# A nanobody against a carrot Bet v I family protein

The target was the Bet v I/Major latex protein domain-containing protein of Daucus carota subsp. sativus.

Target sequence: MAGSVSCELVINAPASSVWDLIKGLKLAAAIEESFTHLIEKIDAVGDGSVGTELNIKFKPGTVPFSYYKERFTKVDNESMVKENEVFEGGYCDLGFSKYFVRFEIVKKDENSCIAKATTEYELKADADPNLASLVSVDQMMGVLNLAANKVVNGSK

Starting nanobody, numbered sequentially rather than by an antibody scheme: QVQLVETGGGLVQAGGSLRLSCATSGFDLSTAQNGWYRQAPGKERELVASILGKDKIKYADSVKGRFTISRDNAKNTISLEMNSLKPDDTAVYYCNIARVNFFLGPNWGQGTQVTVSS

Every structure here was modelled, and every binding outcome was a prediction from those models, not a measurement.

## The CDRs and the target loop around Pro64

The first variant put alanine in place of the binder's Gln33 (CDR1) and serine in place of its Pro106 (CDR3), which had rested on target Pro64 and Thr62, respectively. It scored far below the starting design, which remained the running best. No reliable pose emerged, so a lost hold on this loop was only a possible cause.

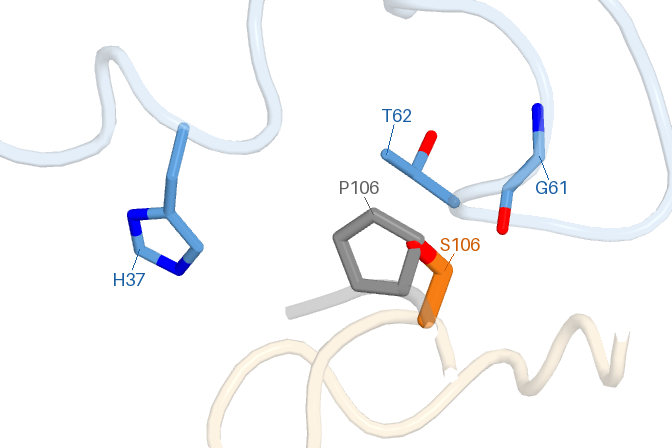
Serine (orange) in place of Pro106 (gray), with target His37, Gly61 and Thr62 (blue). Dashes in these pictures mark polar contacts in a single prediction; the text follows the consensus of the predictions, so the two can differ.

Next came serine in place of Gln33 and leucine in place of Phe102, a CDR3 ring lying against target Phe35, Leu38 and Gln139. This variant was predicted to bind much worse, and its placement was uncertain. Both replacements were smaller and may have left gaps.

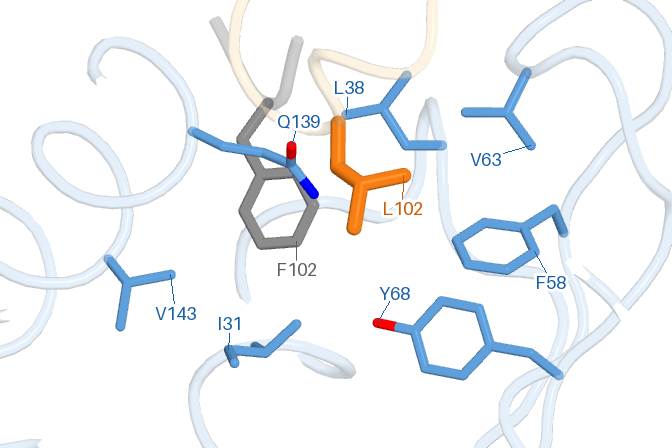
Leucine in place of Phe102, with target Leu38, Phe58 and Gln139.

Lys56 in CDR2 lay against target Leu94 and hydrogen-bonded to its backbone, while Ala98 in CDR3 met target Gly61 and Val63. With isoleucine in place of Lys56 and valine in place of Ala98, the design scored far below the running best. No trustworthy contacts were available, but isoleucine cannot supply a side-chain hydrogen bond, and valine may have crowded the loop.

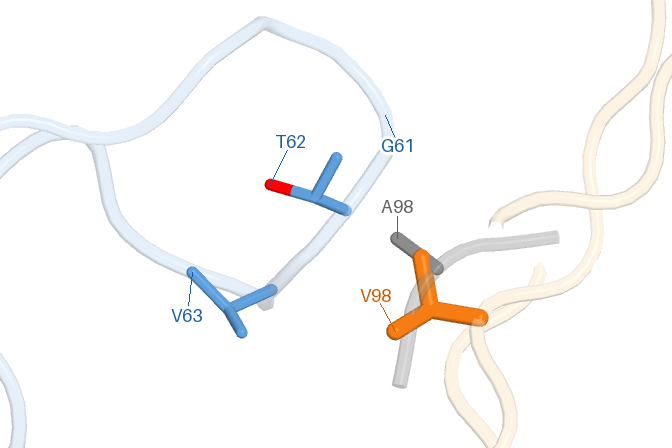
Valine in place of Ala98, with target Gly61, Thr62 and Val63.

Within CDR2, isoleucine went in place of Leu52, which contacted target Pro64, Leu94 and Leu131, and asparagine in place of Gly53, which grazed target Asp128. Predicted binding was far worse, with no settled pose. Isoleucine branches closer to the backbone than leucine and perhaps fitted this hydrophobic patch poorly.

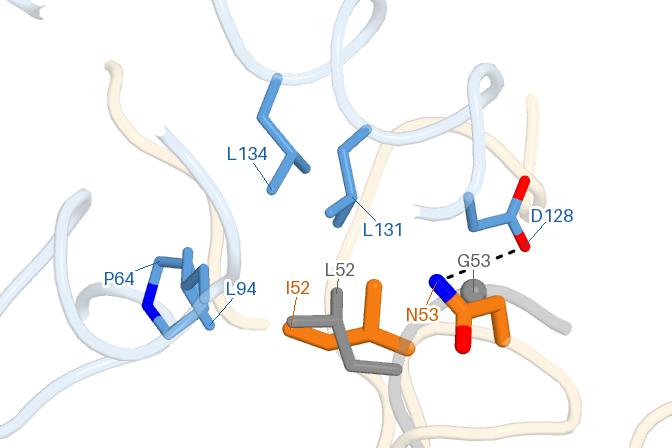
Isoleucine in place of Leu52 and asparagine in place of Gly53, with target Pro64, Leu94 and Asp128.

Another variant combined leucine in place of Ala98 with alanine in place of Val100, which sat against target Val63, Pro64 and Phe65. It scored far below the running best and could not be placed reliably. Extra bulk at binder position 98 was again a suspect.

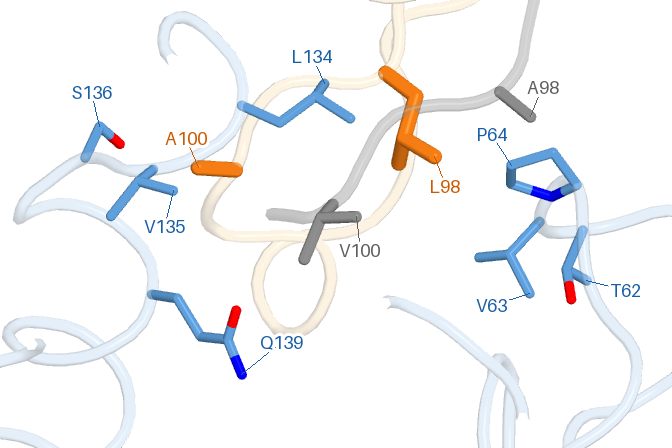
Alanine in place of Val100 and leucine in place of Ala98, with target Val63, Pro64 and Leu134.

Lysine in place of Gly53, near target Asp128, came with asparagine in place of Pro106, beside target Thr62. The pair was predicted to bind much worse, and its geometry was unresolved. Glycine permits unusual backbone angles and proline restricts them, so either change could have reshaped a binder loop.

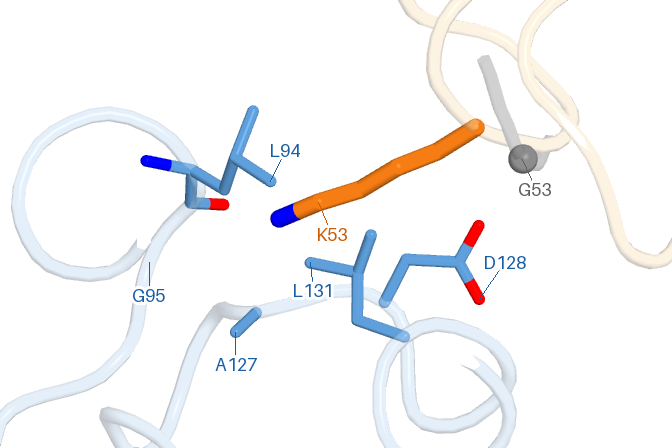
Lysine in place of Gly53, overlaid on the earlier pose, with target Leu94, Asp128 and Leu131.

## The CDR3 tip and its surroundings

Alanine in place of Val100 returned, now with leucine in place of Phe103, which lay on target Met141 and Gly142. This variant scored about level with the running best and was not kept. Ala100 only brushed target Tyr91, Leu134 and Gln139, while Leu103 still met target Gly142. The original side chains apparently contributed little that was essential in this setting.

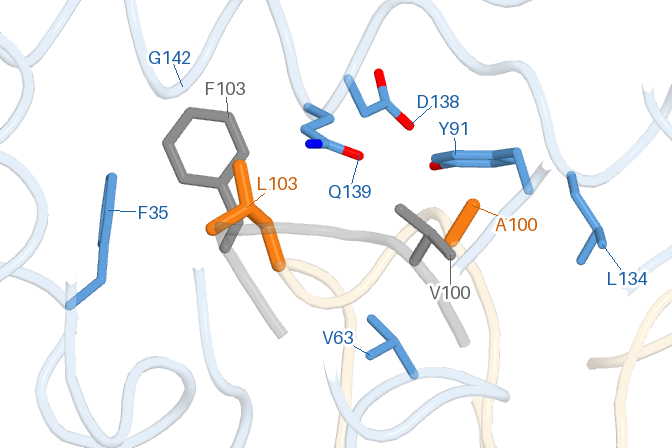
Alanine in place of Val100 and leucine in place of Phe103, with target Tyr91, Leu134 and Gly142.

Threonine in place of Lys56, the partner of target Leu94, was paired with tyrosine in place of Phe102, beside target Leu38 and Gln139. The design was predicted to bind worse and gave no dependable pose. Threonine may have been too short to reach the backbone that lysine had bonded to.

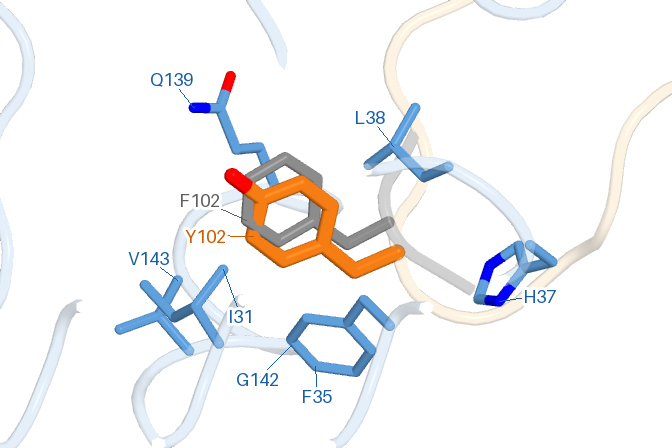
Tyrosine in place of Phe102, with target Phe35, Leu38 and Gln139.

The next variant had asparagine in place of Asp55, which lacked a consistent target contact, and glycine in place of Asn96, which hydrogen-bonded to the backbone of target Gly61. It scored far below the running best. Its pose was unclear, but glycine has no side chain to make that bond, a plausible cost.

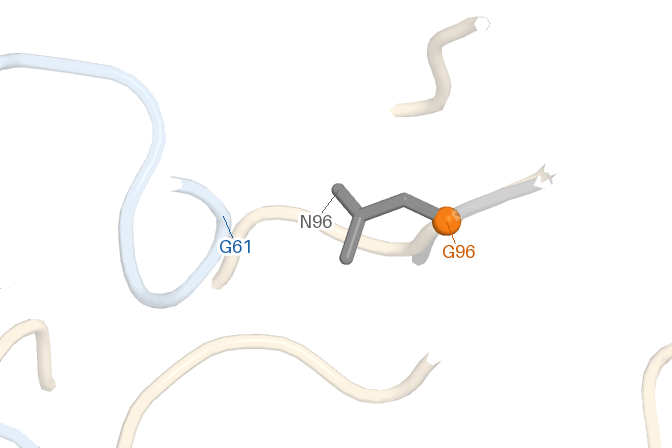
Glycine in place of Asn96, overlaid on the earlier pose, with target Gly61.

Isoleucine then went in place of Val100, on the target's Pro64 loop, along with tyrosine in place of Phe102, against target Phe35, Leu38 and Gln139. This variant was predicted to bind far better and became the running best, carrying both changes forward.

Ile100 nestled among target Pro64, Tyr91, Leu94, Phe96, Leu134 and Val135, its backbone hydrogen-bonding to Tyr91. Tyr102 met target Ile39, Phe58 and Gln139, with a backbone hydrogen bond to Gln139. Fuller hydrophobic packing probably outweighed the loss of binder Leu52's contact with target Leu131 and binder Asn101's bond to target Asp138. Neither change earned the credit alone, and the same tyrosine had fared poorly alongside Thr56.

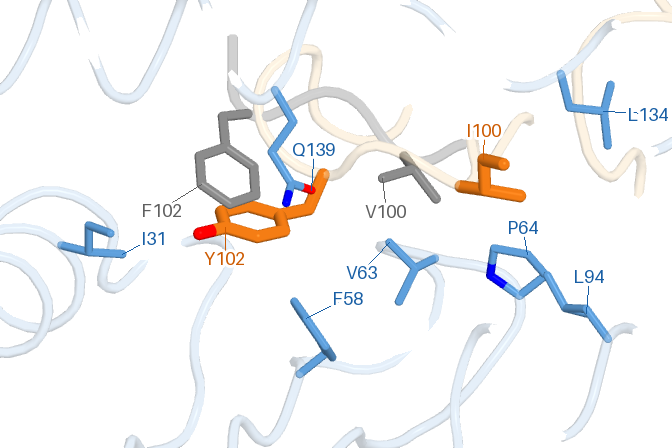
Isoleucine in place of Val100 and tyrosine in place of Phe102, with target Phe58, Pro64, Leu94 and Gln139.

## Around the target helix at Gly142

Binder Leu52 now touched target Pro64 and Leu134, and binder Phe103 covered target Phe35, Gln139, Gly142 and Val143. Isoleucine in place of Leu52 with leucine in place of Phe103 scored far below the new running best, without a credible pose. Leu103 had been tolerated earlier, which cast suspicion on Ile52, although the ring may have mattered more by now.

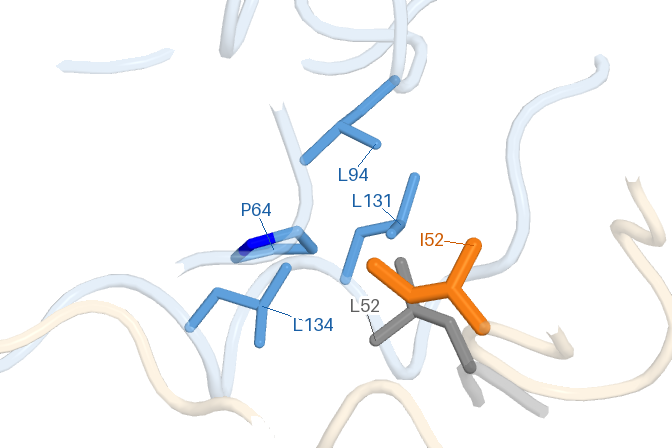
Isoleucine in place of Leu52, with target Pro64, Leu94 and Leu134.

Glutamate in place of Phe103 came with aspartate in place of Pro106, then resting on target Gly61 and Thr62. Predicted binding was much worse, and no arrangement was convincing. Burying carboxylates is costly, and target Asp138 might also have repelled the glutamate.

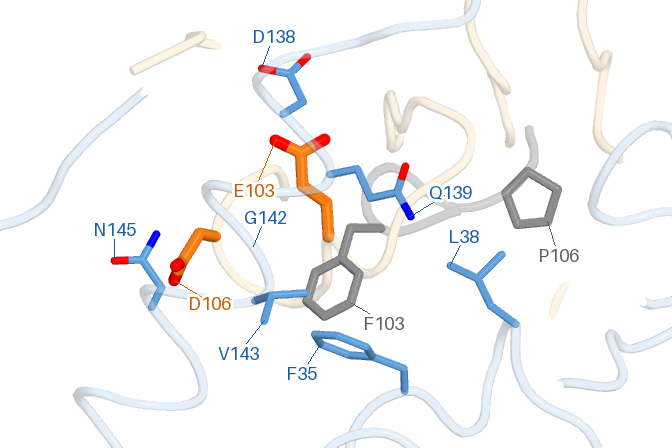
Glutamate in place of Phe103 and aspartate in place of Pro106, with target Phe35, Asp138 and Gly142.

The same sites next received neutral polar residues, threonine in place of Phe103 and asparagine in place of Pro106. This variant also scored far below the running best, its placement doubtful. Charge alone therefore could not explain both results, whereas lost nonpolar surface or loop stiffness could.

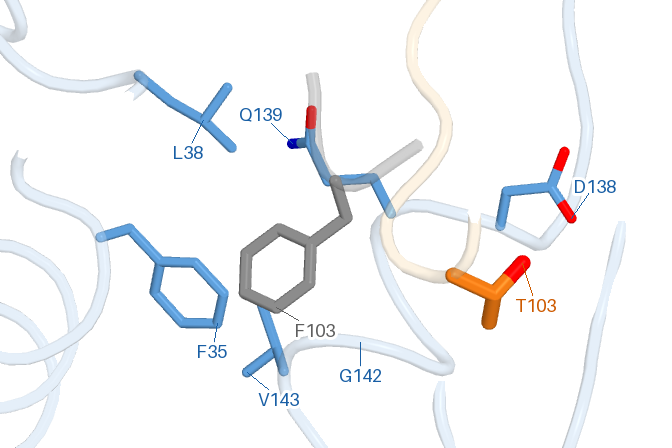
Threonine in place of Phe103, overlaid on the earlier pose, with target Phe35, Gly142 and Val143.

## The flanks of CDR3

Tyrosine went in place of Arg99, which formed a salt bridge with target Asp138, and histidine in place of Leu104, which leaned on that same aspartate. The variant scored above the running best and succeeded it, so both changes were kept. Tyr99 only skimmed target Thr62, Val63 and Pro64, and His104 grazed target Leu38. The binder's framework Tyr37 also lost its packing and hydrogen bond with target Gly61. These contacts did not explain the gain.

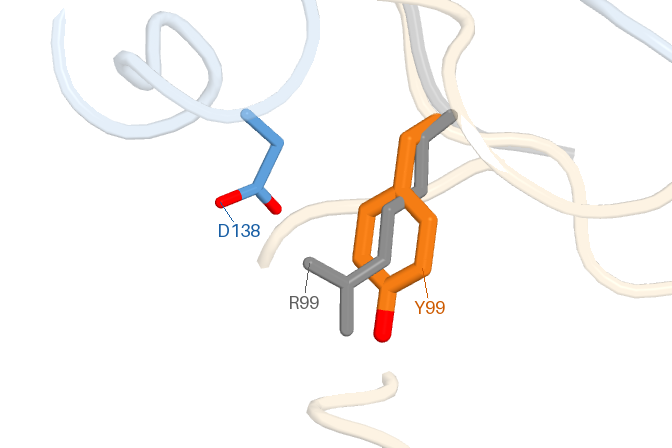
Tyrosine in place of Arg99, with target Asp138.

Arginine was restored in place of the lightly engaged Tyr99, with glycine in place of Pro106, which by now lay on target His37. The result was predicted to bind far worse. Arg99 skimmed the same loop as tyrosine without regaining its salt bridge, and Gly106 merely brushed target Gly61 and Thr62.

Elsewhere, binder Leu52 traded target Leu134 for Leu94, and binder Asn101 lost a hydrogen bond to target Tyr91. Hydrogen bonds gained from binder Tyr37 to target Gly61 and from the Phe103 backbone to target His37 did not compensate. A looser CDR3 was one possible cause.

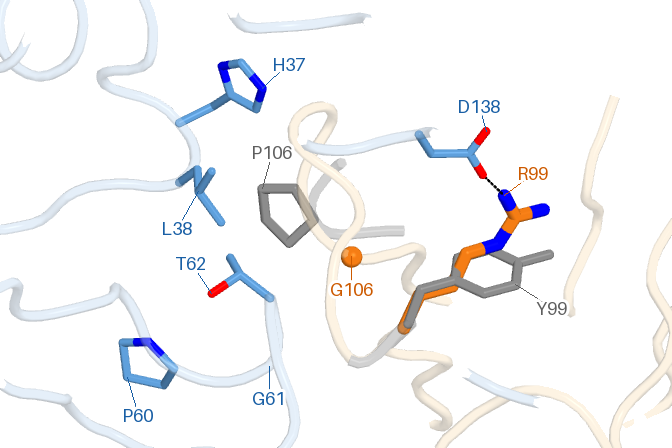
Glycine in place of Pro106 and arginine in place of Tyr99, with target His37, Thr62 and Asp138.

Arginine in place of Tyr99 was also combined with aspartate in place of Thr31, a CDR1 residue just reaching target Ser133 and Leu134. This scored far below the running best. Asp31 grazed only target Leu134, and Arg99 again made glancing contacts. Binder Pro106 gained target Thr62, while binder Leu52 again lost target Leu134. The repetition suggested that tyrosine suited position 99 in this background, though neither variant isolated it.

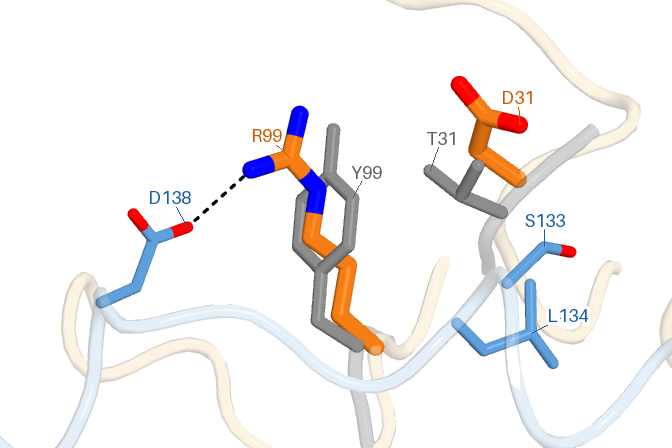
Arginine in place of Tyr99 and aspartate in place of Thr31, with target Ser133, Leu134 and Asp138.

Asparagine went in place of Asp55, now near the similarly charged target Asp128, and leucine in place of Ala98, which touched target Val63. The design was predicted to bind much worse and had no reliable pose. Any relief of repulsion was perhaps outweighed by crowding, consistent with the earlier enlargements of Ala98.

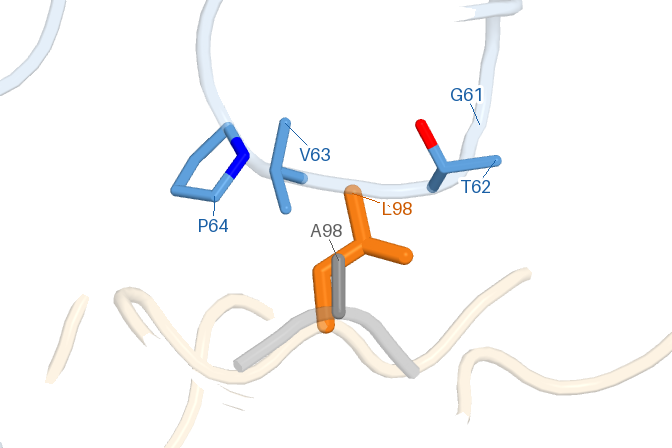
Leucine in place of Ala98, with target Gly61, Val63 and Pro64.

## The whole interface

The overall best design carried tyrosine in place of Arg99, isoleucine in place of Val100, tyrosine in place of Phe102 and histidine in place of Leu104. It was predicted to bind far better than the start, with moderate confidence in its modelled interface.

Final sequence: QVQLVETGGGLVQAGGSLRLSCATSGFDLSTAQNGWYRQAPGKERELVASILGKDKIKYADSVKGRFTISRDNAKNTISLEMNSLKPDDTAVYYCNIAYINYFHGPNWGQGTQVTVSS

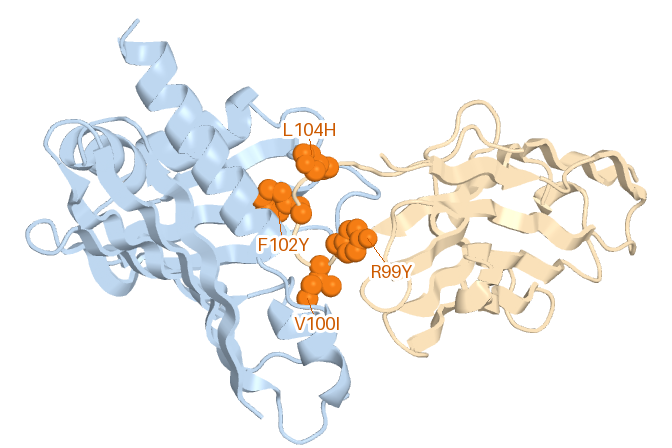
The final complex, with the target pale blue, the binder pale orange and side chains that differ from the start as orange spheres.

The predictions favored an interface centered on CDR3. Binder Ile100 supplied aliphatic bulk to the hydrophobic patch around target Tyr91 and Leu134, and binder Tyr102 set an aromatic ring against target Ile39 and Phe58. Between them, polar Asn101 hydrogen-bonded to the target's Tyr91, Tyr99 and Ser136 backbone, while binder Phe103 gave the helix at target Gly142 a nonpolar cover. The binder's Tyr99 and His104 were favored together, for unclear reasons.

Around that core, the predictions favored keeping the binder's Gln33, hydrogen-bonding Asn96 and small Ala98 against the target's Gly61 to Pro64 loop, along with binder Leu52, Gly53, Lys56 and Pro106. Because changes always came in pairs, the cautions remained inferences: avoid bulk at 98, shorter side chains at 33, polar or acidic residues at 103, loss of proline at 106, and arginine at 99 alongside His104.